The starting design is an 80-residue minibinder against a Pneumocystis protein annotated as a ribosomal protein/NADH dehydrogenase domain-containing protein. Its sheet lies across a helical face of the target, while its loops reach toward a neighboring strand.

Target sequence: MGRYVLPKHIKELRFHLCQISEESKNTRLFIRKAYPILKKNNPYIPVLIREALGVSPMLWVRYEYGKEENLSLEGLSVKECKERVNSLLFGT

Starting binder: MSEEELKEILKKKGYTVEIEKEGNLRYFLVMKNPDPKTGLSFVTFVFDDEKGEFVAESPYGKLSKKEVEEVREIIEEALR

Co-folded model of the target and the binder:
Amino acid sequence: MGRYVLPKHIKELRFHLCQISEESKNTRLFIRKAYPILKKNNPYIPVLIREALGVSPMLWVRYEYGKEENLSLEGLSVKECKERVNSLLFGT
Amino acid sequence: MSEEELKEILKKKGYTVEIEKEGNLRYFLVMKNPDPKTGLSFVTFVFDDEKGEFVAESPYGKLSKKEVEEVREIIEEALR
């Protein structure tokens, strides 16, 4: 079921977050759990983790033809991150 | 080997480990010295308890292949 095989129109995932803040703690944990599965199932799609002090956690998705969307992960639990990210990536 | 023994062994080598379960999957969330100057360095091993094997492994950050292999061997010994 949730094998994290991305639709073909998705070309890149970029996570932005603070590497140490308590605000990003749940985002970091979500990423640590999802990253191995995303990379295994989508070896040709870049999954980038952009760390910077003081930034709010976000996911950016790049689509075909340069279109992008973003999703704030601020204030979400690990479960909420999973649900919101799945909704964005798979339209559920 | 117990989860506490595993955590102690890895702690002595400079890693923290968190273990989480989701369904039949067990996640070994290993992190190296979280230092703001070095950024995130982690490796996550996903073990399928039903199949008895690792199904995913992905290091991120400043972890050498040697370090990843060392951690995997320790976790494998704990799973025996």

Binder residues Y27, L29, M31, F42, T44 and V46 cover the patch formed by target R32, K33, Y35 and P36. Binder L40 and Y60 hold the target strand at I49 and E51, and binder E20 and E22 pair with target lysines.

All structures and outcomes here are computed predictions, unverified by experiment. Each trial changes the best binder so far, called the parent.

Q: Binder E20 forms a salt bridge with target K33, while binder T44 hydrogen-bonds to the backbone of target R32 and touches target P36. What do E20->K and T44->V do to the interaction?

A: They are predicted to loosen it greatly, leaving no reliable binding arrangement. Lysine puts a positive charge beside target K33, and valine lacks threonine's hydrogen-bonding hydroxyl, so either could be responsible.

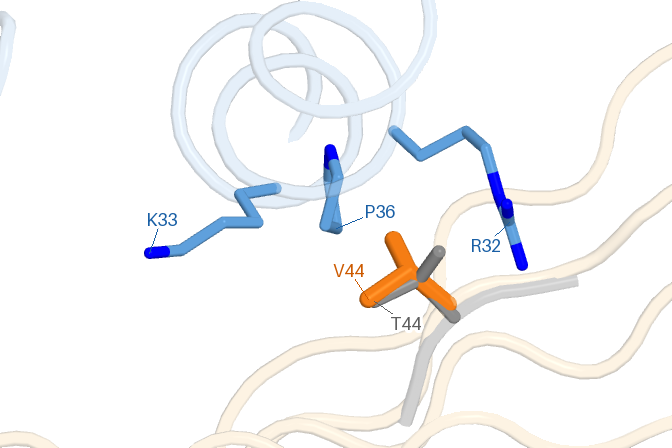
T44->V overlaid on the parent's pose near target R32, K33 and P36, with the old side chain gray, the new one orange and target residues blue. Only one of the repeated predictions is pictured each time, with dashes for its possible hydrogen bonds; the text goes by what most predictions agree on, which may be fewer bonds.

Q: Binder E18 grazes target L29 and R32. Binder Y60 rests on target Y35 and I49, hydrogen-bonding to the I49 backbone and to target E51. Is binding enhanced by E18->R with Y60->K?

A: No, predicted binding is sharply diminished, and the binder's placement becomes uncertain. Losing the tyrosine's ring and hydroxyl may be costly, as may adding positive charge near a basic surface.

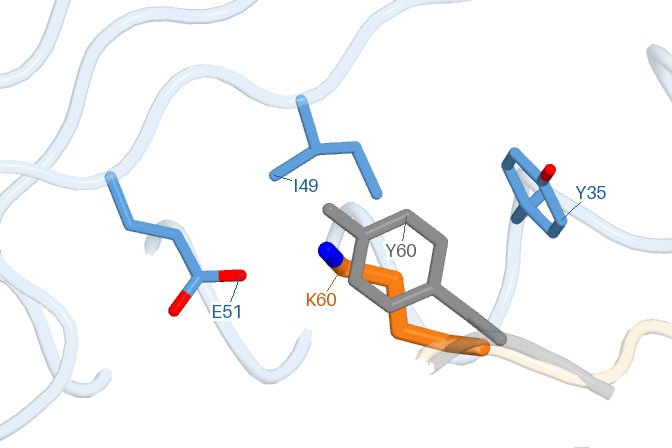
Y60->K overlaid on the parent's pose, with target Y35, I49 and E51.

Q: Binder E22 makes a salt bridge with target K82. If the E22->Q variant were built, would it beat the parent?

A: Probably not; it is expected to fall short. Neutral glutamine loses the bridge and only brushes target M1. Binder E18 gains bridges to target R32 and K33, but other contacts go, including binder T44's hydrogen bond. The charge at position 22 may help keep the sheet aligned.

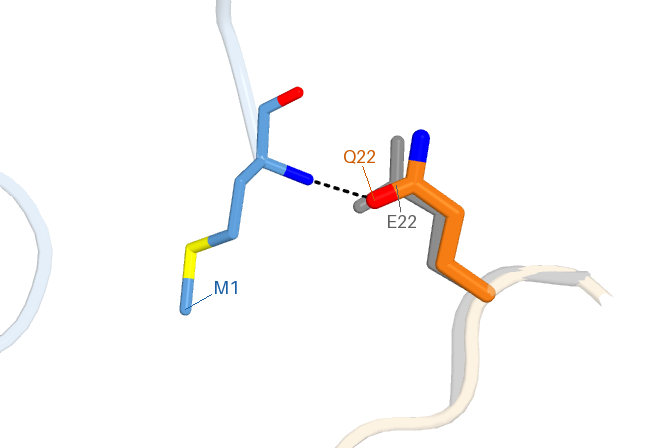
E22->Q near target M1, with the parent overlaid on the new pose.

Q: Neither binder S2, in a loop, nor binder F45, in the third strand, keeps contact with the target. Do S2->T and F45->I make this a weaker binder?

A: Yes, a much weaker one in the prediction, with no dependable placement. Interface contacts do not explain this, though F45 might support the binder's own fold.

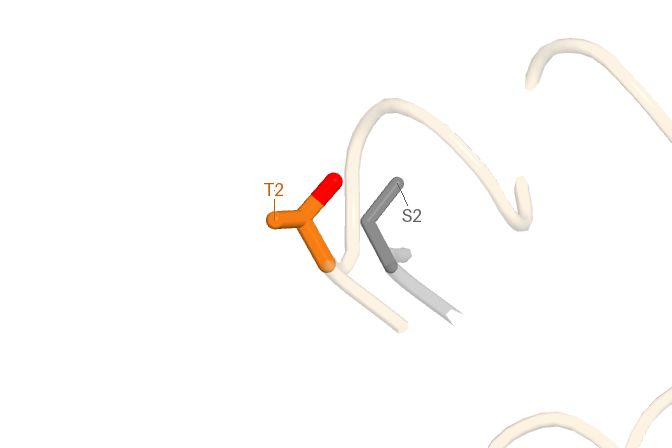
S2->T, with no target residue close enough to show.

Q: Binder L40 makes a backbone hydrogen bond with target E51, and binder F42 sits among target R32, Y35 and I49. Is this binder improved by L40->K and F42->D?

A: It appears not; modelled binding worsens greatly, and no clear complex emerges. Both changes swap a hydrophobic side chain for a charged one. Burying aspartate in the phenylalanine's place is probably unfavorable, although its effect is not isolated.

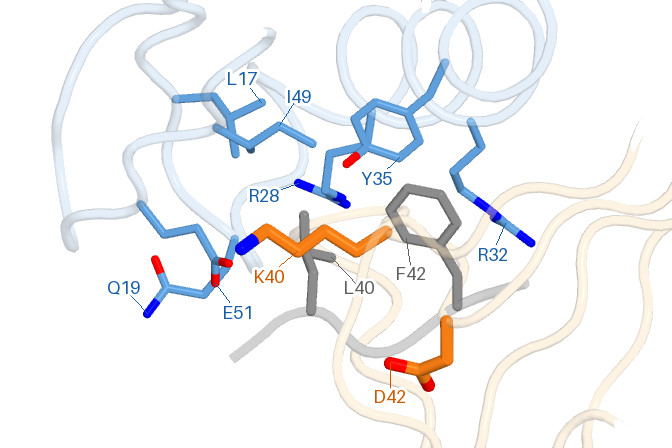
L40->K and F42->D overlaid on the parent's pose, with target residues including R28, R32, Y35, I49 and E51.

Q: Binder E18, in the first strand, has only glancing contact with target L29 and R32. Does E18->G improve, impair or maintain binding?

A: It is predicted to improve binding, and this variant becomes the parent. Glycine makes no lasting contact with the target, so the contacts offer no clear reason for the gain.

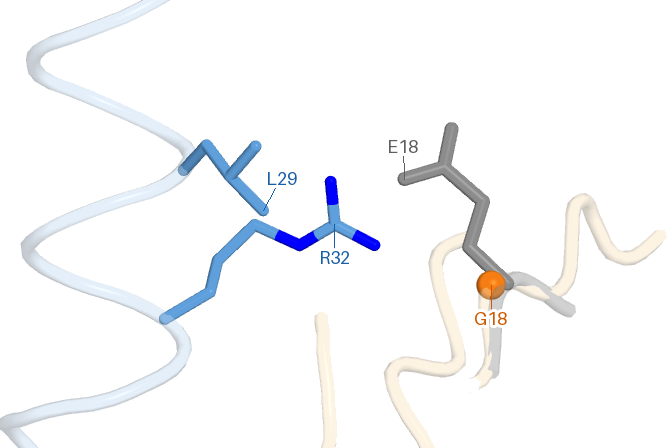
E18->G beside target L29 and R32.

Q: Binder E22 pairs with target K82, and binder S58 lies in a loop against target Y35 and P36. What do E22->T and S58->R do to the interaction?

A: They loosen the computed interaction severely, and the binder finds no convincing position. Threonine cannot keep the salt bridge, and arginine may be too bulky for the serine's space.

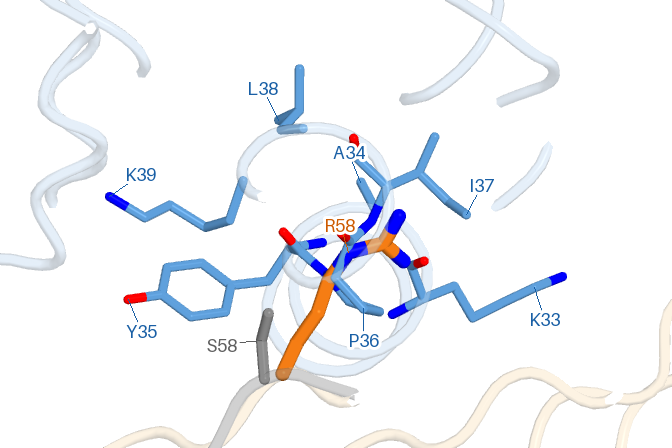
S58->R overlaid on the parent's pose, along target K33 through K39.

Q: Binder E22 bridges to target K82, while binder L40 now touches target Q19, R28 and E51. Is binding enhanced by E22->D with L40->M?

A: No, predicted binding is diminished. Aspartate keeps the bridge and meets target M1; methionine keeps the backbone hydrogen bond to target E51 but loses target Q19. Binder P36 also parts from target L53, and binder T44 loses its packing against target R32. Even these conservative changes seem to disturb the fit.

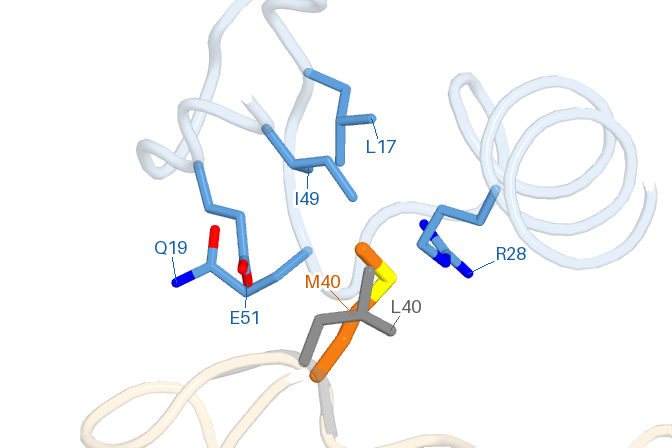
L40->M with target L17, Q19, R28, I49 and E51.

Q: Binder E22 pairs with target K82, and binder P36 meets target Q19, I20 and L53. Binder L40 touches target Q19, R28 and E51, and binder F42 covers target R32, Y35 and I49. Would a variant built with E22->L, P36->S, L40->A and F42->E beat the parent?

A: Probably not; it is expected to fall far short, with no trustworthy binding position. It gives up a charge pair, trims the loop's hydrophobic surface and puts an acid in the aromatic site, any of which could contribute.

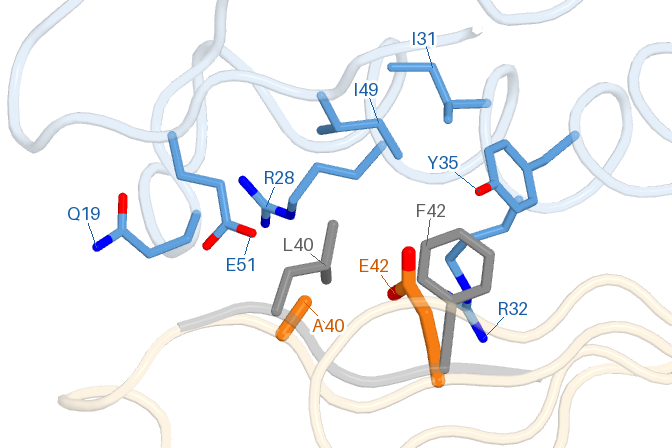
F42->E and L40->A overlaid on the parent's pose, with target residues including Q19, R32, Y35, I49 and E51.

Q: Binder M31 leans on target R32, and binder D35 skims target Q19 and I20. Might M31->W and D35->Y make this a weaker binder?

A: Yes, far weaker by prediction, and the complex is no longer well defined. The large aromatic side chains may crowd this end of the interface or distort the binder's loop.

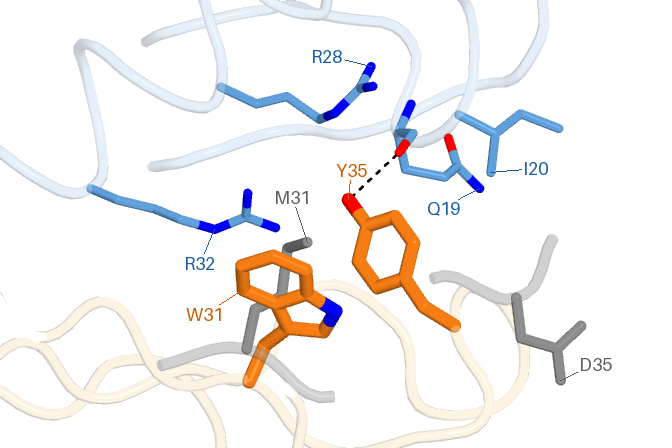
D35->Y and M31->W with target Q19, I20, R28 and R32.

Q: Binder L29 lies against target R32 and K33, with a backbone hydrogen bond to the arginine. Binder L40 contacts target Q19, R28 and E51. Is the binder improved by L29->Q and L40->V?

A: It appears not; computed binding is much worse, without a reliable docked arrangement. Polar glutamine may cover the hydrocarbon stems of arginine and lysine poorly, and the shorter valine may not reach its partners.

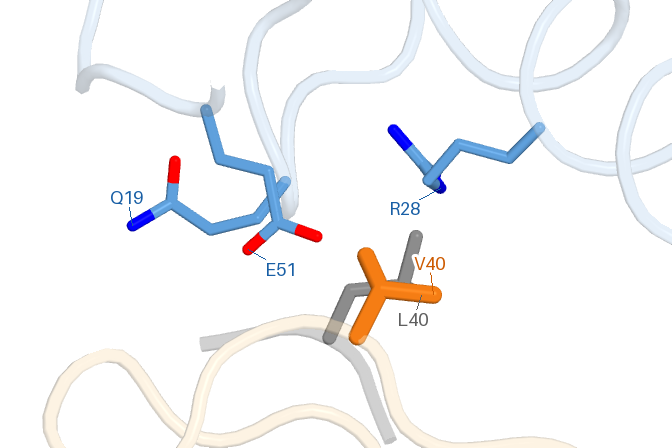
L40->V beside target Q19, R28 and E51.

Q: Binder V30, G39 and E57 make only faint contact, with target R32, target Q19 and E51, and target P36, respectively. Binder V55 has a backbone hydrogen bond with target K40. Do V30->I, G39->R, V55->W and E57->Y improve, impair or maintain binding?

A: They improve predicted binding, and all four pass into the new parent. Binder W55 spreads over target P36, I37 and K40 and hydrogen-bonds to that proline's backbone, while binder Y57 covers target Y35, P36, K39 and K40. Binder I30 and R39 remain marginal.

Elsewhere, binder E22 and E53 gain salt bridges to target K33 and K40, respectively, though binder L29 and P36 lose some packing and binder K51 approaches the like-charged target R3. The aromatic cover on the helix is the likeliest benefit, but no change is tested alone.

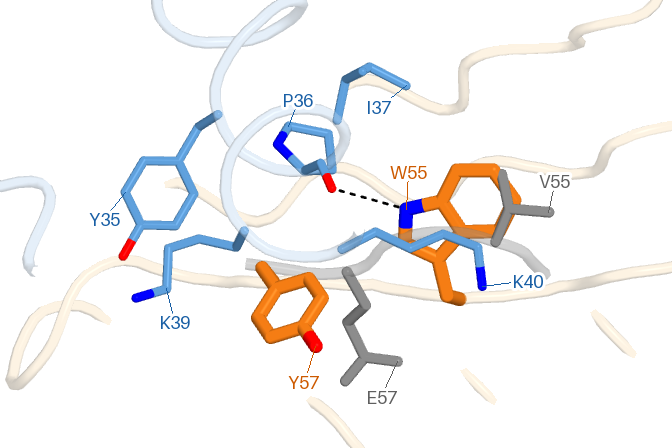
E57->Y and V55->W with target Y35, P36, I37, K39 and K40, the earlier binder overlaid on the new pose.

Q: In this parent, binder P59 nestles against target Y35 and I49. What does P59->E do to the interaction?

A: It loosens the modelled interaction greatly. Glutamate hardly reaches target Y35, and binder K62 loses its salt bridge to target E51, although binder Y60 picks up contact with target I49. Proline probably supplies both a nonpolar surface and a rigid turn, which a flexible acid cannot.

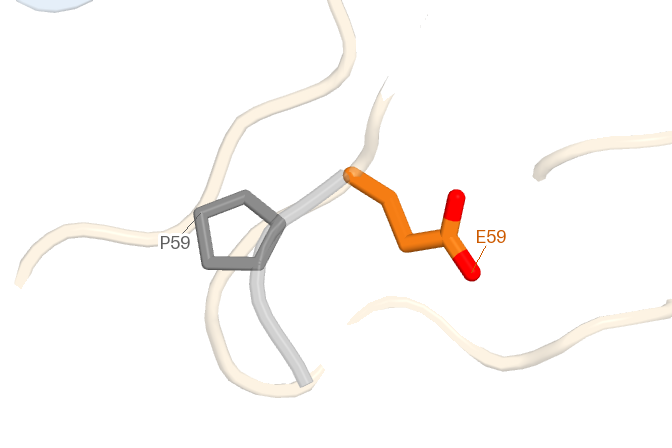
P59->E with the parent overlaid on the new pose and no target residue near enough to show.

Q: Binder K37 makes a backbone hydrogen bond with target Q19, and binder F42 still contacts target R32, Y35 and I49. Is binding enhanced by K37->M with F42->V?

A: No, it is predicted to be diminished. Methionine loses the hydrogen bond and just grazes target I20, while valine reaches only target R32. Binder M31 and K62 also lose contacts. Valine seems too small to span the phenylalanine's site, though either change may contribute.

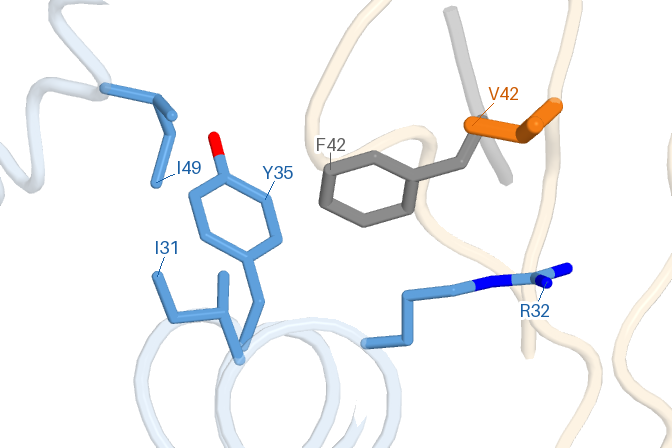
F42->V with target I31, R32, Y35 and I49.

Q: Binder G18 has no persistent target contact, and binder R39 only brushes target E51. If built with G18->E and R39->M, would the variant beat the parent?

A: Most likely, yes; predicted binding improves, and both changes are kept. Binder M39 settles against target L17, Q19 and R28 and takes over the backbone hydrogen bond to target E51 from binder L40, which now meets target I49. Binder T38 gains a hydrogen bond to target E51, while binder K62 loses its bridge there.

The restored binder E18 again only skims target L29 and R32. Since removing it helped earlier, methionine is the more plausible source of the gain, perhaps because an uncharged chain fits better between the target's leucine and arginine.

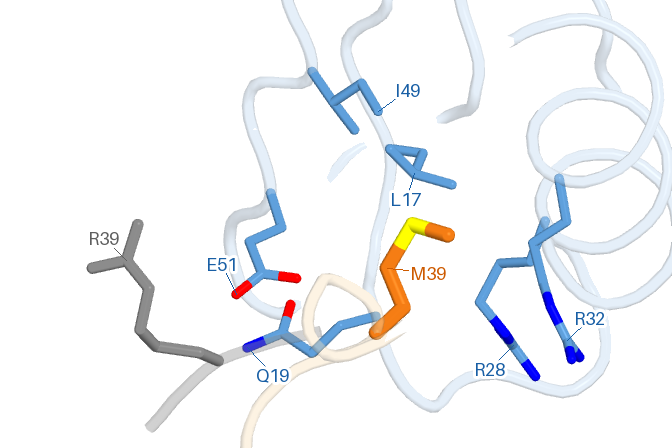
R39->M with target L17, Q19, R28, R32, I49 and E51, the earlier binder overlaid on the new pose.

Q: Binder K37 still has its backbone hydrogen bond with target Q19. Could you tell me whether K37->N makes this a weaker binder?

A: Not weaker, just about equivalent in the prediction, so the parent stays. Asparagine keeps the bond, and binder M39 adds contact with target I31 and E51 to no evident benefit. The backbone may matter more here than the choice between these polar side chains.

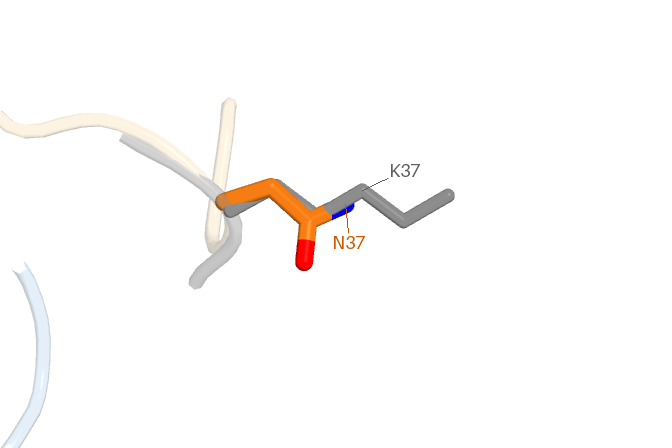
K37->N, with no target residue close enough to show.

The best design carries V30->I, G39->M, V55->W and E57->Y relative to the start, with position 18 back to glutamate. It is predicted to bind far better than the starting design, and its interface is modelled with confidence.

Final binder: MSEEELKEILKKKGYTVEIEKEGNLRYFLIMKNPDPKTMLSFVTFVFDDEKGEFWAYSPYGKLSKKEVEEVREIIEEALR

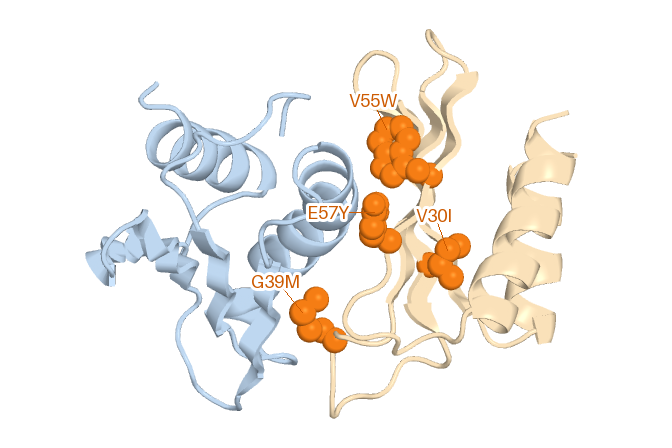
The whole final complex, with the target pale blue, the binder pale orange and side chains that differ from the start as orange spheres.

The predictions favor a binder that covers the target's helical face from R32 to K40 with hydrophobic and aromatic side chains. Binder L29, M31 and F42 surround target R32, T44 adds a hydroxyl for its backbone, and W55 and Y57 extend the cover around target P36. At the neighboring target strand, the favored design has proline at binder position 59, tyrosine at 60, and nonpolar M39 and L40 in a loop that hydrogen-bonds to target Q19 and E51. Around the rim, binder glutamates at 20, 22 and 53 pair with target K33, K82 and K40.

The clearest things to avoid, each tested alone, are neutralizing binder E22 and replacing binder P59 with an acid. Less directly, the combined trials disfavor a small or acidic residue at binder position 42, positive charge at 20, 58 or 60, and added bulk at 31 and 35. They also suggest care with residues that never touch the target, since changes there can still undo predicted binding.